Biochemist: A lone histidine sits among the hydrophobic side chains and arginines of this site. The target is a DUF192 domain-containing protein from Pseudomonadota, and the design is a 94-residue minibinder.

Target sequence: MARVLHCSTPAGGLRVKIADSFLTRALGLLVGPPLAQDEALFIAPCSSIHTIGMRYAIDVAFVDRDARVVRVFSQVRAGRIRVARGARAVLELRAGAAARQGLVRGVQLRELAAVLSP

Starting binder: EDELEELIEYFLDYMREMGAPEEEREEFRRLAREVAEDNGEDVDPDATYHIIAAATGAYNEDDIEVDFEELAKNTGSMASAAAILLLMALRSQR

A model of the two together, with the target as the first chain:
């Protein structure tokens, strides 16, 4: 079962599931149960995502090697590809959740930094 | 492995939904084998960016936004576009 970390955000907290299977890392939210409003799926290494086959929009936050947000794409519809230069990992969230949590460029998710730099 | 085949079938189903002819689906299977054989080395974190940037002409962007149909037009086929998406999934686990 996926490891879960509780991460502090500017607006509160986020339960972050760490993607730990081949299909979860490859397909993200396309497989498995839907996320709750305070949940996110963390995929590393990753600098790109696609929503091919999704049935709903999602929010996407790319982070660098220090788990600092470098780019946020809100309300990414199905059938889209997003790439963020310099990203080392990505958070996938319910549509609207990135804004609700205050995830903007520069925000650091310190609890995730250890996952990226063991 | 069985999980890789499941991922390949996922992309094949999408190509079928998008109207890809059998010839392009066969070509994707061939390309998918090549992509899977090349996966597993330490790679430049920007490698995916460069592949997509070359395919779309978006070299001056810090990030790239494209849809599948646009990628297929720019690369010349749905098979090529799907192979790039498979590479993305394997290299970045997505």

Structural biologist: That histidine is the target's H50. Structures and outcomes here are both computed, with no affinity measured. The binder's first and fifth helices cover H50 and the target helix bearing F22, while a short binder strand pairs with the target backbone at I81 and V83.

Biochemist: What do E6Q and M88V do in the first round?

Structural biologist: Predicted binding is about unchanged, so the starting design stays. Q6 loosens the contact with target L23. In the fifth helix, V88 still meets target S48 and I49 but trades I81 for H50.

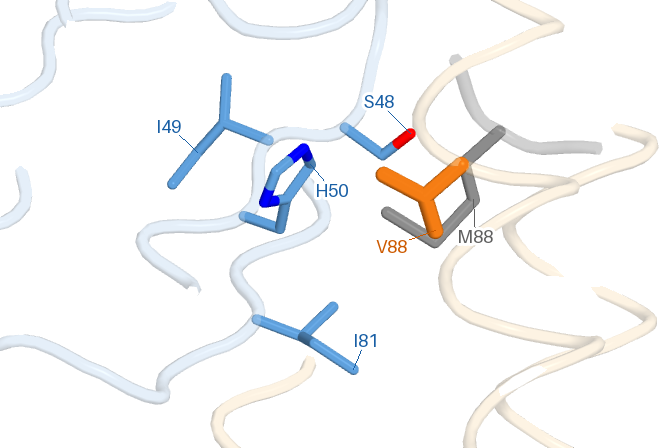
M88V beside target S48, I49, H50 and I81, with the old side chain gray, the new one orange and the target blue. In every panel, a dashed line is a polar contact in that particular model; only those that persist from model to model count as bonds in the text.

Biochemist: And T48A, in the third helix?

Structural biologist: The model sees little difference, and the edit is dropped. Both side chains only graze target S47 and S48, with alanine also brushing V83, so the hydroxyl seems to contribute little here.

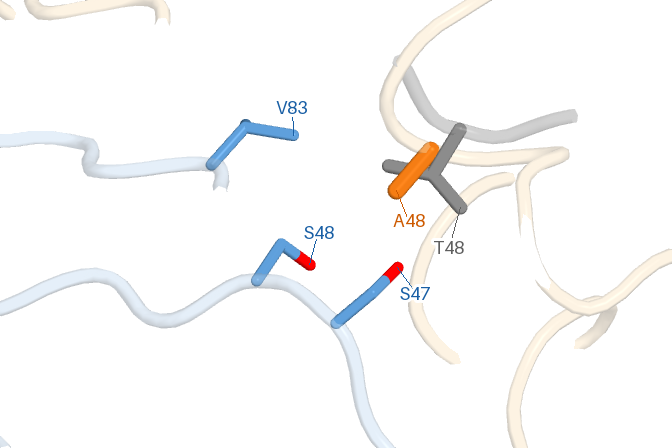
T48A with target S47, S48 and V83.

Biochemist: What about Y10D, E65A and R94V?

Structural biologist: That variant is less likely to bind, by the model, and is discarded. It has no reliable placement, so only the old contacts offer clues. Y10 lies against target L27 and L30 and hydrogen-bonds to the I52 backbone, while E65 rests on target F73 and R82. Shorter side chains plausibly forfeit these contacts. R94 has no consistent partner to lose.

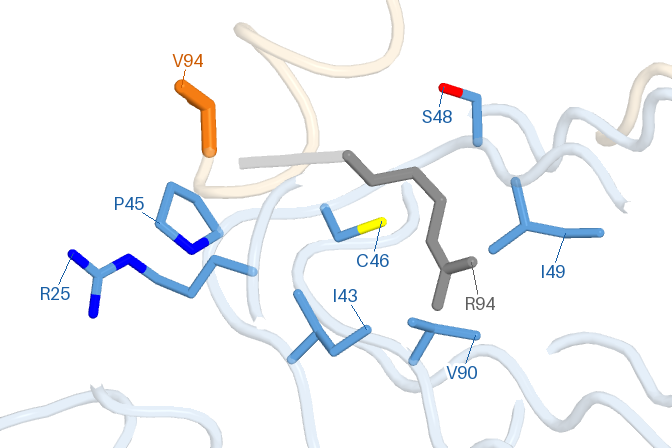
R94V, overlaid on the earlier design's pose, with target R25, P45, C46 and their neighbours.

Biochemist: How do G40K, N60P and L85T fare?

Structural biologist: Predicted binding improves, making this the best design so far. Both loop positions lack lasting target contacts. In the fifth helix, L85 touches target H50, I52 and I81, whereas T85 keeps only H50. Elsewhere, binder D46 and D67 settle against target R85 and R80. Acids beside arginines may help, but no single edit can be credited.

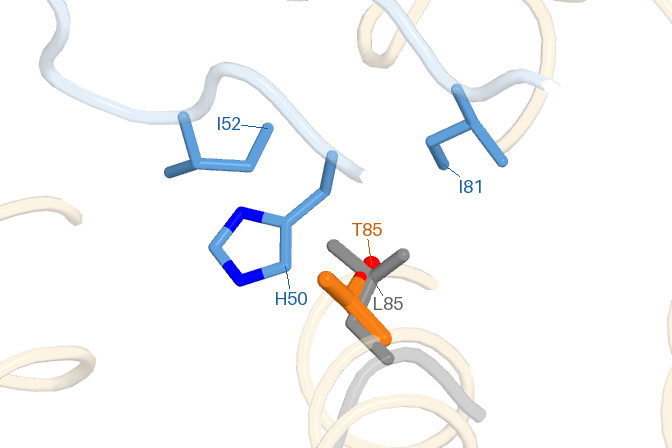
L85T with target H50, I52 and I81.

Biochemist: What if E6Q and M88V return alongside the binder's I52L?

Structural biologist: The design is predicted to bind more tightly, and all three are kept. Q6 holds target L23, and V88 again swaps target I81 for H50. In the third helix, L52 sits more lightly on target V83, while binder T48 gains a hydrogen bond to target S48 and binder T85 reaches target I81. The other two edits were neutral together earlier, which points to I52L, though the background has changed too.

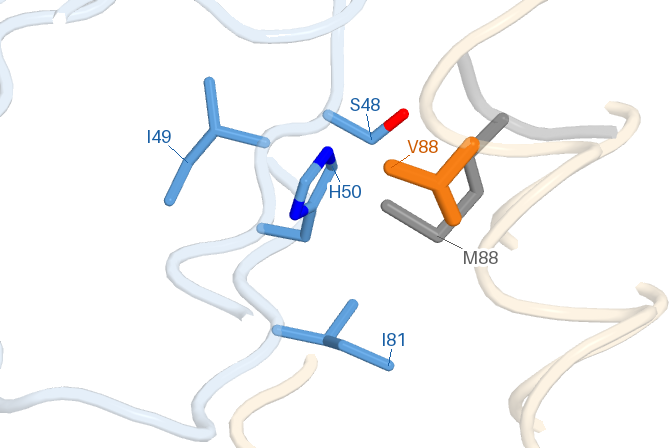
M88V with target S48, I49, H50 and I81.

Biochemist: What comes of D63A with N74K?

Structural biologist: Binding becomes more likely, by the model, so both carry forward. On the strand, A63 keeps target F73 but gives up the salt bridge to target R71. Binder D62 takes over that bridge, which may make the lost charge affordable. Position 74 has no stable contact before or after.

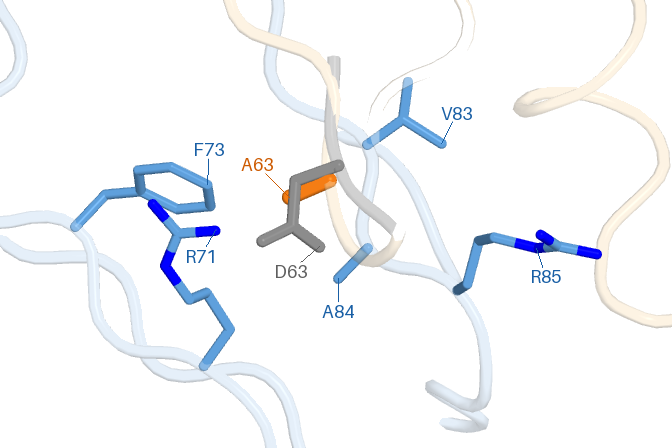
D63A with target R71, F73, V83, A84 and R85.

Biochemist: And a round with Y14I and F68L?

Structural biologist: Predicted binding is reduced, so the aromatics stay. Both replacements still touch target I52, and the backbone bond from position 68 to target G79 survives. The rings may cover I52 better, though contacts with target L23 and R25 also disappear elsewhere.

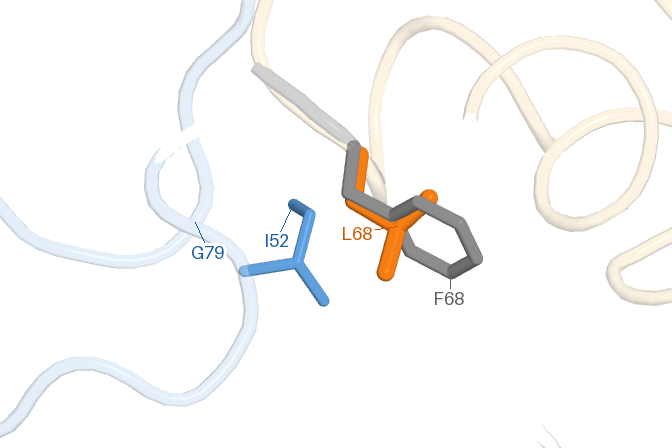
F68L with target I52 and G79.

Biochemist: What happens with A63Y and V88D?

Structural biologist: The pair is predicted to bind far more weakly and is rejected. Y63 reaches the target's V70 backbone, R71 and A84, while binder D62 loses its salt bridge. D88 hydrogen-bonds to target S48 but abandons valine's packing against S48, I49 and H50. Burying a charge there is probably costly, although either edit could be responsible.

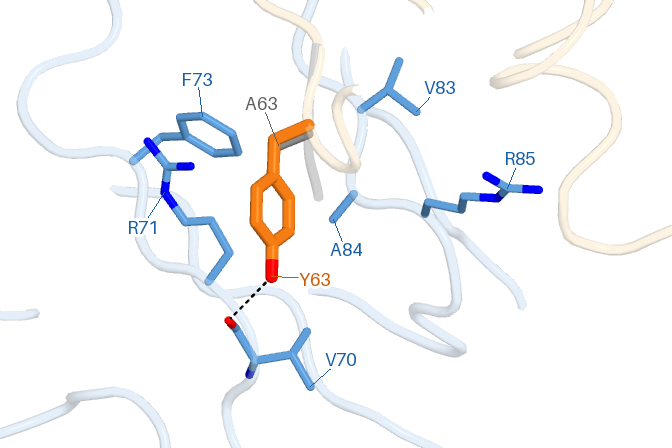
A63Y with target V70, R71, F73, A84 and their neighbours.

Biochemist: How about Y49L alone?

Structural biologist: The model makes it less likely to bind, so tyrosine remains. This third-helix residue lies against target R85, and leucine keeps that contact and adds V83. Perhaps a flat ring suits arginine's flat charged group better. Binder A63 also slips off target F73.

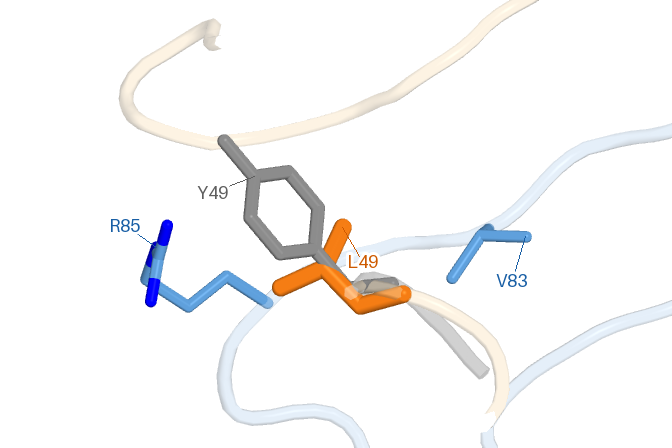
Y49L with target V83 and R85.

Biochemist: What does A36K do?

Structural biologist: Predicted binding holds about level, and the edit is left out. Neither residue at this second-helix position engages the target consistently.

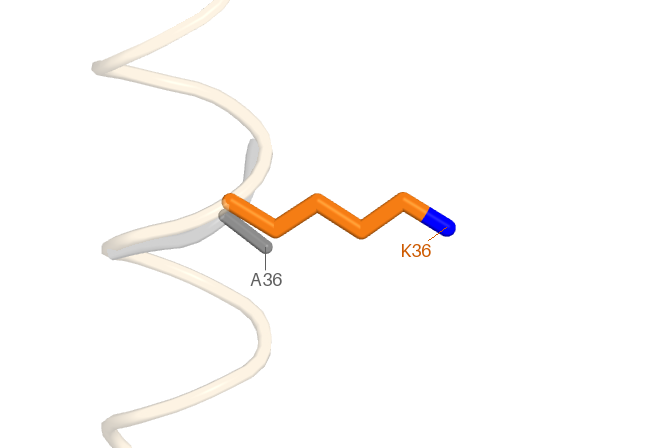
A36K, with no target residue near enough to draw.

Biochemist: And E65D, on the strand?

Structural biologist: It is predicted to bind more weakly than the best design so far, so glutamate stays. E65 forms salt bridges with target R71 and R82 and leans on F73. D65 bridges target R80 and R82 instead and loses F73. With the charge preserved, reach appears to matter.

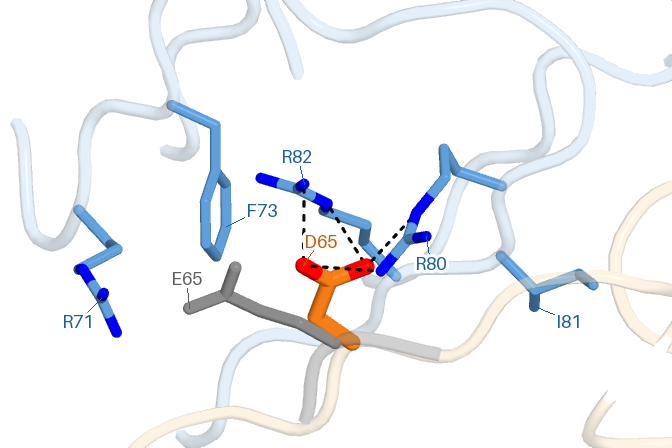
E65D with target R71, F73, R80, I81 and R82.

Biochemist: Where do E3I, V66M and S92R lead?

Structural biologist: To sharply reduced predicted binding, and none is kept. I3 touches target L23 as well as F22. M66 retains the backbone bonds but loses valine's packing on target I81. Binder R92 keeps serine's partners, target R25 and C46, adds I43 and I49, and forms a salt bridge with target E92. A poorer strand fit or crowding by arginine might outweigh those gains.

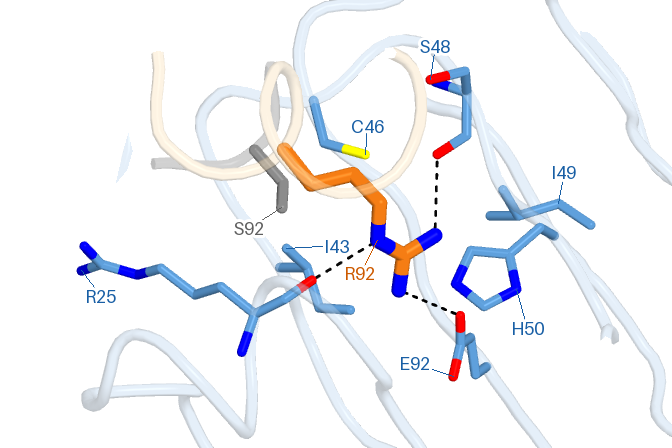
S92R with target R25, I43, C46, I49, E92 and their neighbours.

Biochemist: What about A82M?

Structural biologist: This one is predicted to bind more tightly and is adopted. Alanine has no regular partner, while methionine just reaches target I52, and binder F68 now rests against target G79. Extra hydrophobic cover may help, but such light contact is a thin explanation.

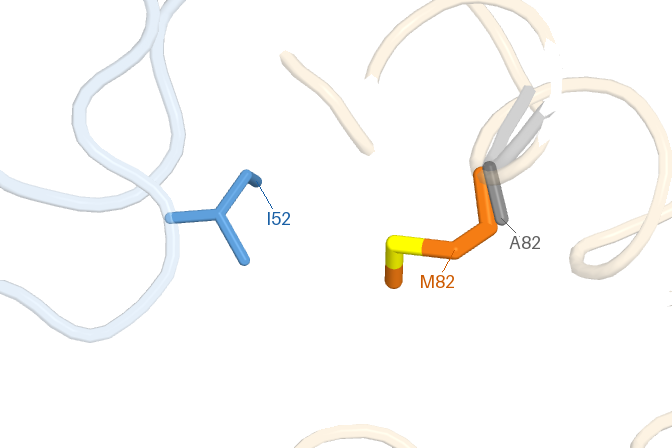
A82M with target I52.

Biochemist: How do F11W, A63V and E65R turn out?

Structural biologist: Binding is far less likely, by the model, and they are set aside. No dependable arrangement emerges. Beforehand, F11 sits on target H50 and I52, A63 skims the patch around target F73, and E65 pairs with target R71 and R82. Arginine would probably repel those partners, and tryptophan may be too bulky, but the effects cannot be separated.

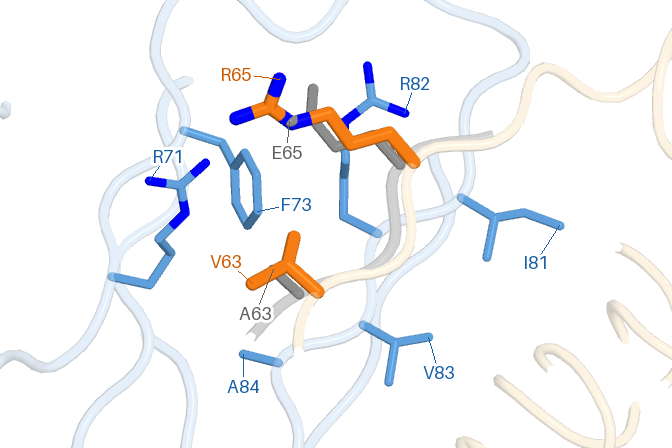
E65R and A63V with target R71, F73, R82 and their neighbours.

Biochemist: And A89T, in the fifth helix?

Structural biologist: Predicted binding is improved, and threonine is retained. Both residues contact target A26, so the local picture does not explain it. Elsewhere, binder L4, D46 and T48 gain contacts with target F22, R85 and S47 respectively while others lapse, suggesting a small resettling.

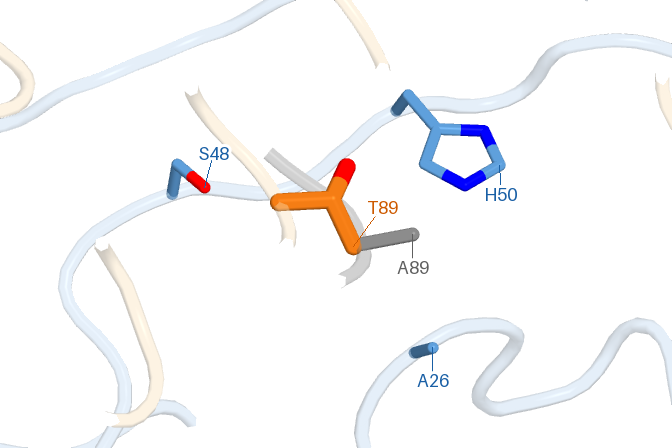
A89T with target A26, S48 and H50.

Biochemist: What do L4I and D44E give?

Structural biologist: Essentially the same predicted binding, so neither is taken up. Isoleucine meets target F22 as leucine does, and loop position 44 finds no steady partner with either acid.

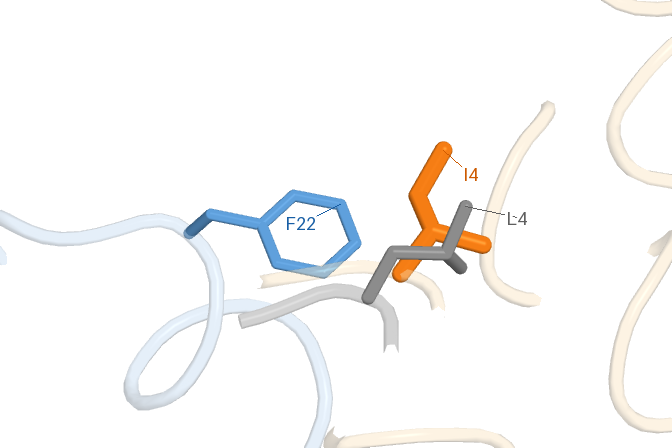
L4I with target F22.

Biochemist: Which design is best overall?

Structural biologist: The one carrying E6Q, G40K, I52L, N60P, D63A, N74K, A82M, L85T, M88V and A89T. It is predicted to bind far more tightly than the start, with a confidently modelled interface.

Final binder: EDELEQLIEYFLDYMREMGAPEEEREEFRRLAREVAEDNKEDVDPDATYHILAAATGAYPEDAIEVDFEELAKKTGSMASAMAITLLVTLRSQR

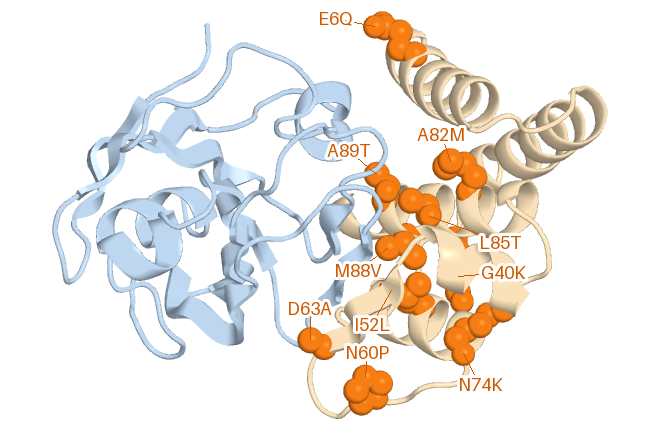
The final complex, with the target pale blue, the binder pale orange and side chains changed from the start as orange spheres.

Biochemist: So what does this target want from a binder?

Structural biologist: The predictions favor a strand whose I64 and V66 pair with and pack against target V83 and I81. Around it they favor acids: binder D46, D62, E65 and D67 face target R85, R71, R82 and R80, with glutamate's length preferred at 65.

They also favor the aromatics at binder 10, 11, 14 and 68 over the patch around target L27, H50 and I52, though these are only edited in combinations. Single edits support tyrosine at binder 49, methionine at 82 and threonine at 89. Binder leucines 4, 7 and 90 cover target F22, and compact, uncharged residues are accommodated at binder 63, 85 and 88.

The predictions argue against shortening E65 and, less separably, against reversing its charge, trimming the aromatic cluster, putting an acid at binder 88 or adding bulk at binder 11, 63, 66 and 92.